Side-chain changes in a minibinder against a P-II nitrogen regulatory protein

The target is a nitrogen regulatory protein of the P-II family from Oscillospiraceae. Its site is a largely hydrophobic sheet face, bordered by a strand whose backbone is open to pairing.

Target sequence: MNLNELTVNDSYKLIITIVKKGTASKVVGATKKAGAKGGTILLGRGTAAKNVYLEILGINYDVEKEVILTFVKHEMAEEILQVIVAEAQLNKPGKGISFIVNISKLAGIFHLLKTH

Starting binder, 76 residues: SSKRFEFKFDKPIEELTVRTTPDGEIEIRVKADGKELILDIPPDLQGLSRPELIAVIGAVVALVTGSKVEFRVEEN

This is the structural model for those sequences.
Amino acid sequence: MNLNELTVNDSYKLIITIVKKGTASKVVGATKKAGAKGGTILLGRGTAAKNVYLEILGINYDVEKEVILTFVKHEMAEEILQVIVAEAQLNKPGKGISFIVNISKLAGIFHLLKTH
Amino acid sequence: SSKRFEFKFDKPIEELTVRTTPDGEIEIRVKADGKELILDIPPDLQGLSRPELIAVIGAVVALVTGSKVEFRVEEN
């Protein structure tokens, strides 16, 4: 086994959350308070200087939406999902979506999985 | 006219594939920078639009490469 290879397939889930622009920091803060151990990257905020997402998609999607990737331990995934749903009010139409996905393979060093 | 999506990342991408599995899941495979991530998006997700899926793919690639994602649209 290569000493630099890390495998977390059975221990972690990935929660993907798509919310209105400006909401992601609040959601990330709530998940960290609830015990999410991995770091969460706010992808889509602070993108390239000219709203590259808007140009690629041909809509205002990237300007109005943020994508959050949250790594959580398997046993915490449902609890953290409920925190996200509550904080972002995802039960209401047009507020966004969040879902748990399985990780079939994860190898290498991912800084999001390091604590502090 | 047609549109071309161009992705720009800080590291070379060895593999990026998106396919529907036999179970109807959307499988995303990314290999880059000595890292590999394979995700399965459940088939019962009915609120995920095409723009949202593209954003997810870009976010996943950015995670693997440790970079910001830049998208370009070029018309031919």

At the start, binder strand 4 pairs with target residues N102 to A107, binder helix 1 lies across the sheet, and the loop between them covers target F99. Each step alters the best design so far, the incumbent, and its changes carry forward only where stated. Every structure and binding effect described here is a computed prediction, not a measurement.

1. Changing D to E at position 40 and E to M at position 52 is predicted to be neutral. On strand 4, E40 keeps the backbone hydrogen bond to target N102 but rests against target S104 instead of hydrogen bonding to it. In helix 1, residue 52 exchanges target I18 for I97, one nonpolar partner for another.

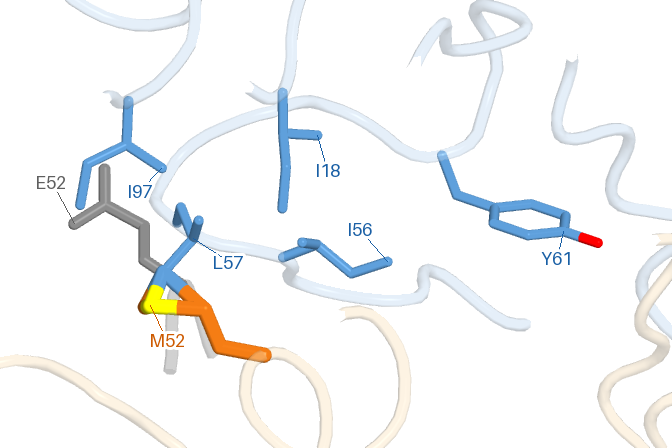
E to M at position 52, with the old side chain gray, the new one orange, and target I18, I56, L57, Y61 and I97 blue. Dashes in these pictures mark polar contacts in a single prediction; a bond that most other predictions lack is treated as absent in the text.

2. Changing K to R at position 35 and E to D at position 52 is expected to help, and both enter the incumbent. On strand 4, R35 keeps target G108 and I109, with less contact to F110. The shorter D52 stays against target I18 and gains a salt bridge to K65, while the binder shifts to bring strand 5 onto target Y53 and L54. Neither change can be credited alone.

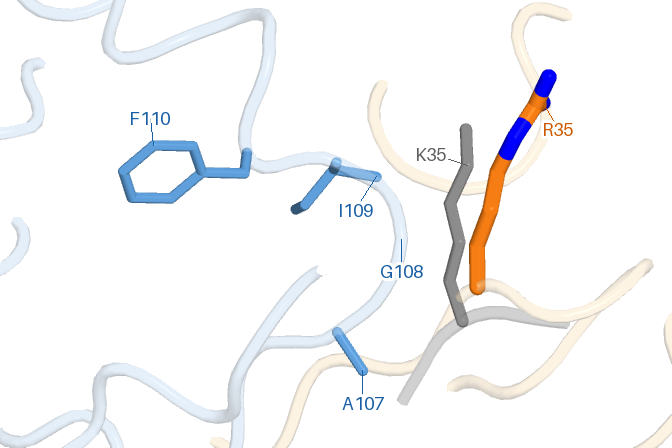
K to R at position 35, with target A107, G108, I109 and F110.

3. With I to T at position 41 and A to K at position 59, the predicted effect is strongly negative. In the incumbent, binder I41 touches target V101, and A59 in helix 1 faces target V67 and L69. The variant cannot be placed reliably. Burying either a hydroxyl or a long charged side chain among these nonpolar residues is plausibly costly.

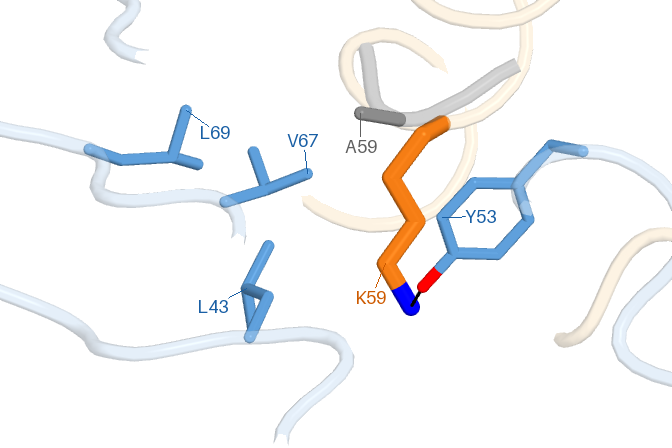
A to K at position 59, with target L43, Y53, V67 and L69.

4. The change of D to N at position 52 is predicted to be tolerated. The amide keeps target I18 but loses the salt bridge to K65, and strand 5 slips off target Y53 and L54. The charge thus seems dispensable, which argues against that salt bridge alone explaining step 2.

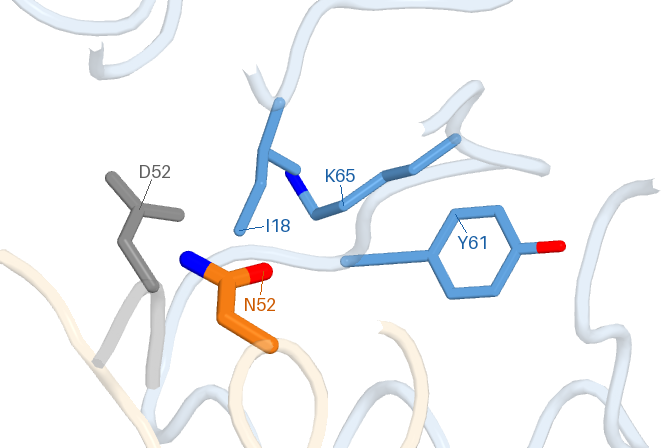
D to N at position 52, with target I18, Y61 and K65.

5. Changing K to L at position 68 leaves the design about as likely to bind, by the model. This loop lysine only grazes target N51, and leucine finds no lasting partner. The binder shifts and sheds contacts with target Y53, L54 and Y61 at no evident cost.

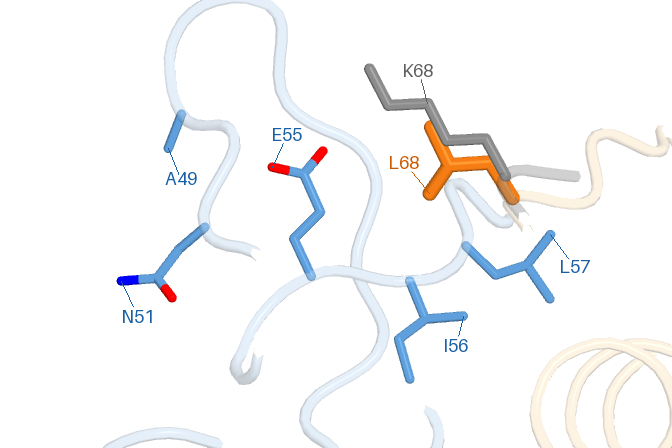
K to L at position 68, with target A49, N51, E55, I56 and L57.

6. For E to D at position 70, the predicted effect is negligible. On strand 5, E70 lies against target Y53, whereas the shorter aspartate, in a shifted pose, merely brushes V52 and Y53. That packing appears to contribute little.

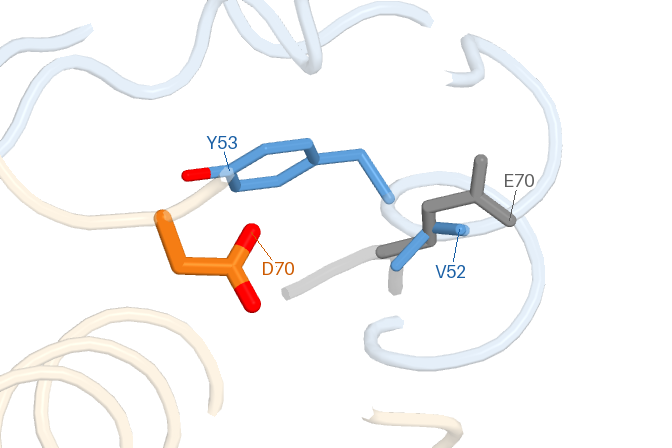
E to D at position 70, with the old binder overlaid on the new pose beside target V52 and Y53.

7. Together, L to F at position 37 and G to L at position 47 are expected to hurt. Beforehand, L37 on strand 4 sits against target L106, and loop residue G47 skims target I97. No dependable pose emerges afterward. The ring may crowd the strand pairing, or the loop may need glycine's flexibility.

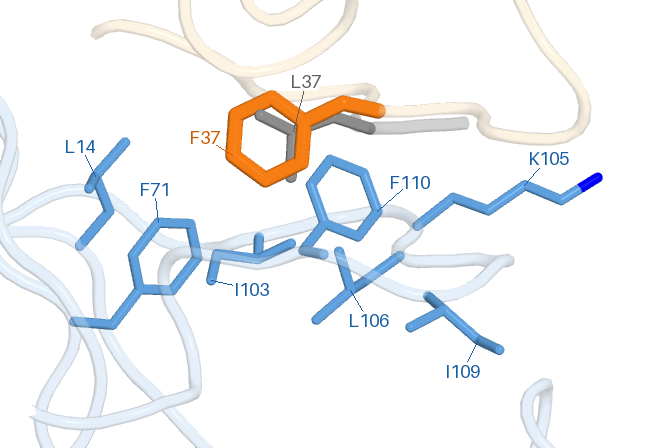
L to F at position 37, with target L14, F71, I103, K105, L106, I109 and F110.

8. Changing L to Y at position 37 is predicted to be severely damaging. The leucine's fit against target L106 gives way to an uncertain placement of the whole binder. This single change suggests that the hydrophobic space suits an aliphatic side chain better than a bulky ring, consistent with step 7.

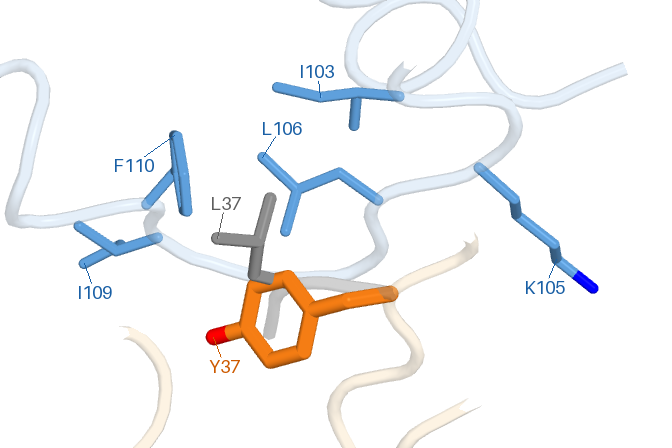
L to Y at position 37, with target I103, K105, L106, I109 and F110.

9. The pair D to N at position 52 and F to V at position 71 is predicted to be neutral. N52 again keeps target I18 without the salt bridge. On strand 5, residue 71 gives up a backbone hydrogen bond to target Y53 and packing with L54, and meets I56 as the pose moves. This target segment seems to accept several arrangements.

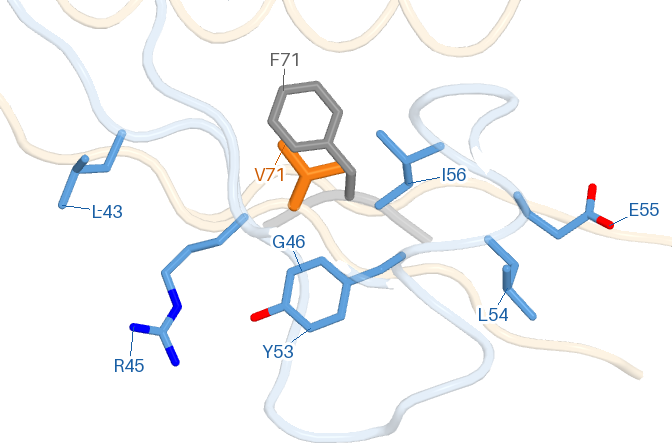
F to V at position 71, with target L43, R45, G46, Y53, L54, E55 and I56.

10. Changing I to A at position 38 and F to Y at position 71 is expected to make little difference. A38 loses packing with target S104 but retains the backbone hydrogen bonds to S104 and K105, which probably matter more here than side-chain bulk. Y71 lies against target Y53 and L54, without the earlier backbone bond.

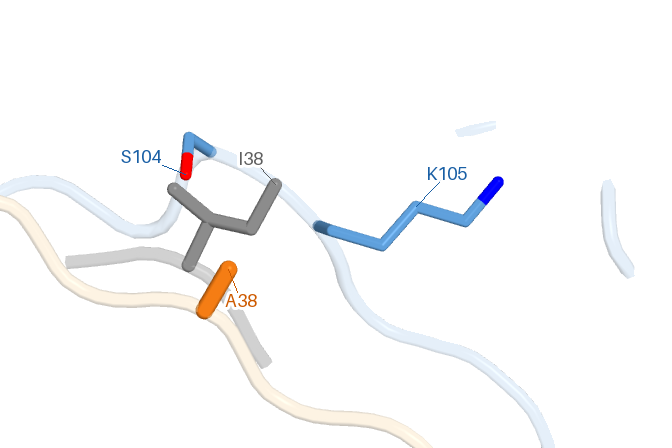
I to A at position 38, with target S104 and K105.

11. With L to Q at position 39 and L to M at position 45, the design is far less likely to bind, by the model. In the incumbent, L39 on strand 4 meets target L14 and I103, and loop residue L45 covers target F99. The variant has no trustworthy pose. A polar amide in the hydrophobic space at 39 is a plausible cause, though methionine may contribute.

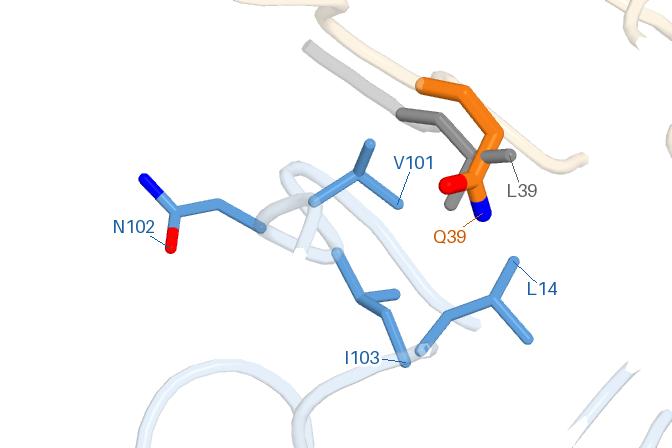
L to Q at position 39, with target L14, V101, N102 and I103.

12. The combination of I to T at position 41 and D to E at position 52 is predicted to be highly deleterious. The old residues contact target V101, I18 and K65, while the new contacts cannot be assigned. Since the starting design accommodates E52 and step 3 also contains T41, suspicion falls on the smaller, more polar threonine beside target V101.

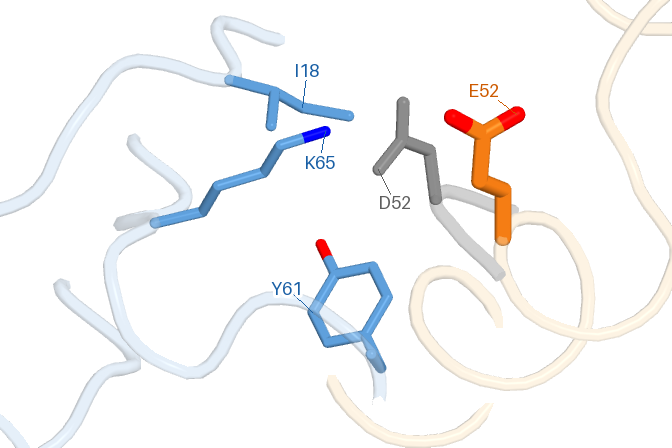
D to E at position 52, with the variant overlaid on the earlier pose beside target I18, Y61 and K65.

13. Changing E to Y at position 75 is expected neither to help nor to hurt. Near the binder's C terminus, E75 touches target L57, whereas tyrosine only grazes target N60 in a shifted pose. The ring apparently finds little surface to cover.

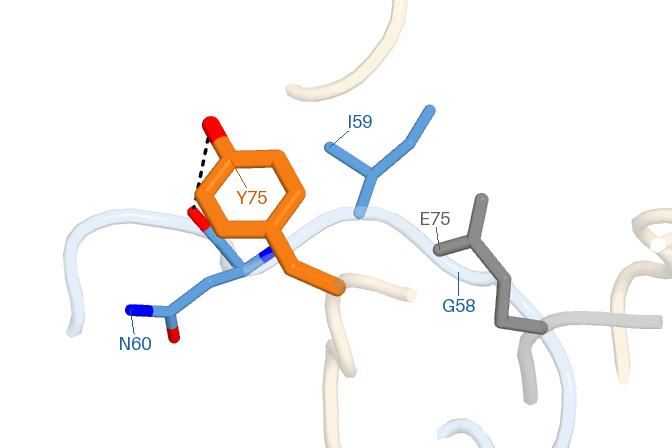
E to Y at position 75, with the old binder overlaid on the new pose beside target G58, I59 and N60.

14. The change of F to R at position 71 is predicted to be tolerated. The backbone bond to target Y53 and the packing with L54 disappear, and arginine makes no persistent contact in their place. This again suggests that strand 5 carries little of the interface.

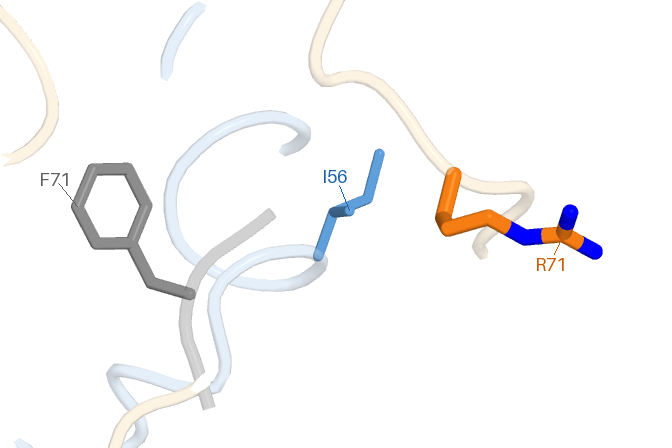
F to R at position 71, with the old binder overlaid on the new pose beside target I56.

15. For L to V at position 45, the predicted effect is strongly positive, and V45 joins the incumbent. Valine covers target F99 as leucine does, but the binder shifts, its L48 gains target I97, and its E70 leaves target Y53. The shorter, branched side chain may let the loop settle closer to this hydrophobic patch.

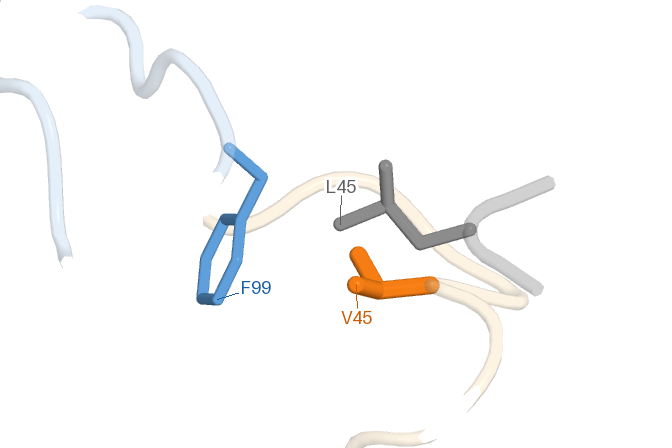
L to V at position 45, with target F99.

16. Changing V to W at position 56 and F to W at position 71 is expected to hurt greatly. In the incumbent, V56 in helix 1 sits on target I16 and I18, and binder F71 touches target V52. The variant's placement is unresolved. Because position 71 accepts V, Y and R, crowding beneath the helix is the likelier cause, although neither tryptophan is tested alone.

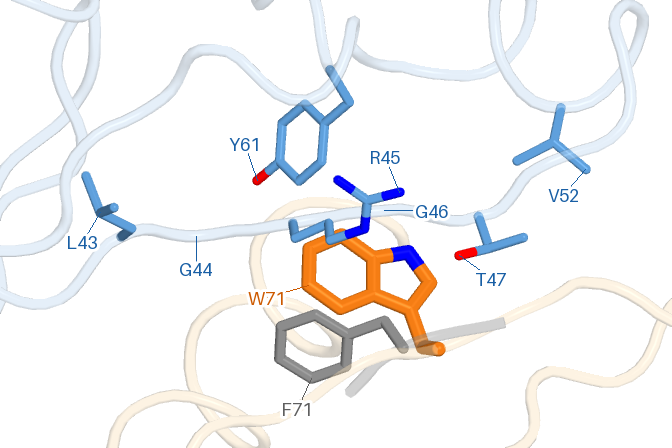
F to W at position 71, with target L43, G44, R45, G46, T47, V52 and Y61.

17. With I to V at position 38, the design is about equally likely to bind, by the model. Valine preserves the backbone bonds to target S104 and K105 and the packing with K105. A shift brings binder R29 near the like charge of target K105, with no apparent net penalty.

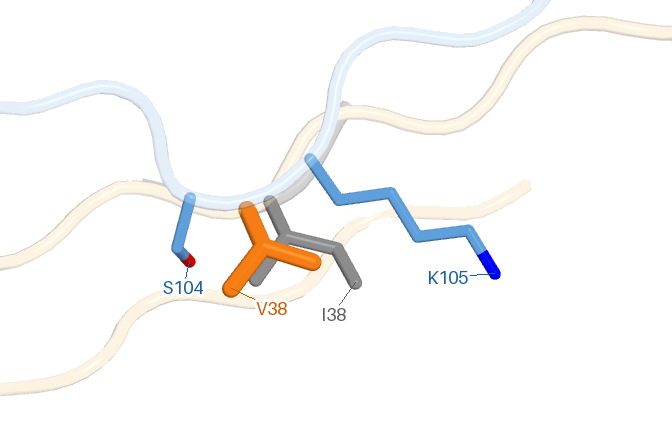
I to V at position 38, with target S104 and K105.

18. Changing D to K at position 33 and Q to P at position 46 is predicted to be beneficial, and both are kept. These are loop positions: 33 has no stable target contact before or after, and 46 only skims target I97. As the pose adjusts, binder D52 gains a hydrogen bond to target Y61, while contacts with target F110 and a hydrogen bond to I109 are lost. Proline may stiffen the loop, but the contacts do not clearly explain the gain.

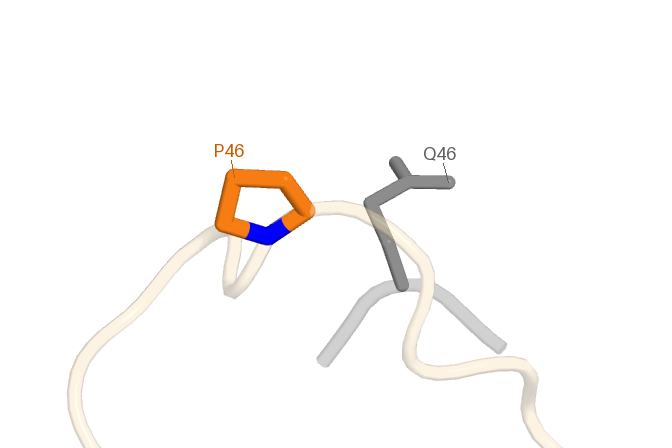
Q to P at position 46, with no target residue near enough to draw.

The best design overall carries K33, R35, V45, P46 and D52. By the model, it is far more likely to bind than the starting design, and its interface is predicted with confidence.

Final binder: SSKRFEFKFDKPIEELTVRTTPDGEIEIRVKAKGRELILDIPPDVPGLSRPDLIAVIGAVVALVTGSKVEFRVEEN

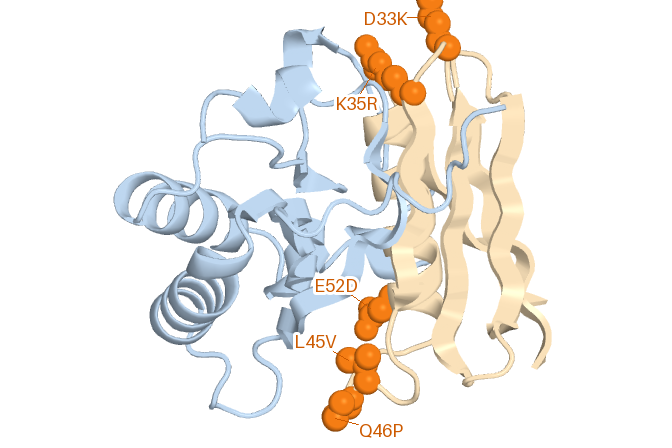
The final complex, with the target pale blue, the binder pale orange, and side chains that differ from the start as orange spheres.

The predictions favor a binder that pairs a strand with the target's edge and covers the adjoining sheet with modestly sized hydrophobic side chains. Binder positions 36, 38 and 40 supply backbone hydrogen bonds to target A107, K105, S104 and N102. Side chains have some freedom there, with I, V or A accepted at 38 and D or E at 40. The intervening L37, L39 and I41 face nonpolar target residues, including L106, L14 and V101, and appear best kept aliphatic.

In the binder's loop, the predictions prefer valine to leucine at 45 against target F99, with L48 reaching target I97. Helix 1 covers the sheet through V56, A59 and L63, while position 52 accepts D or N near target I18 and K65. R35 with D52, and K33 with P46, are supported only as pairs. Binder positions 68, 70, 71 and 75 tolerate substitution but show no predicted gain.

The clearest change to avoid is tyrosine at 37. Paired changes also caution against phenylalanine there, polar residues at 39 or 41, a large ring at 56 and a long charged side chain at 59.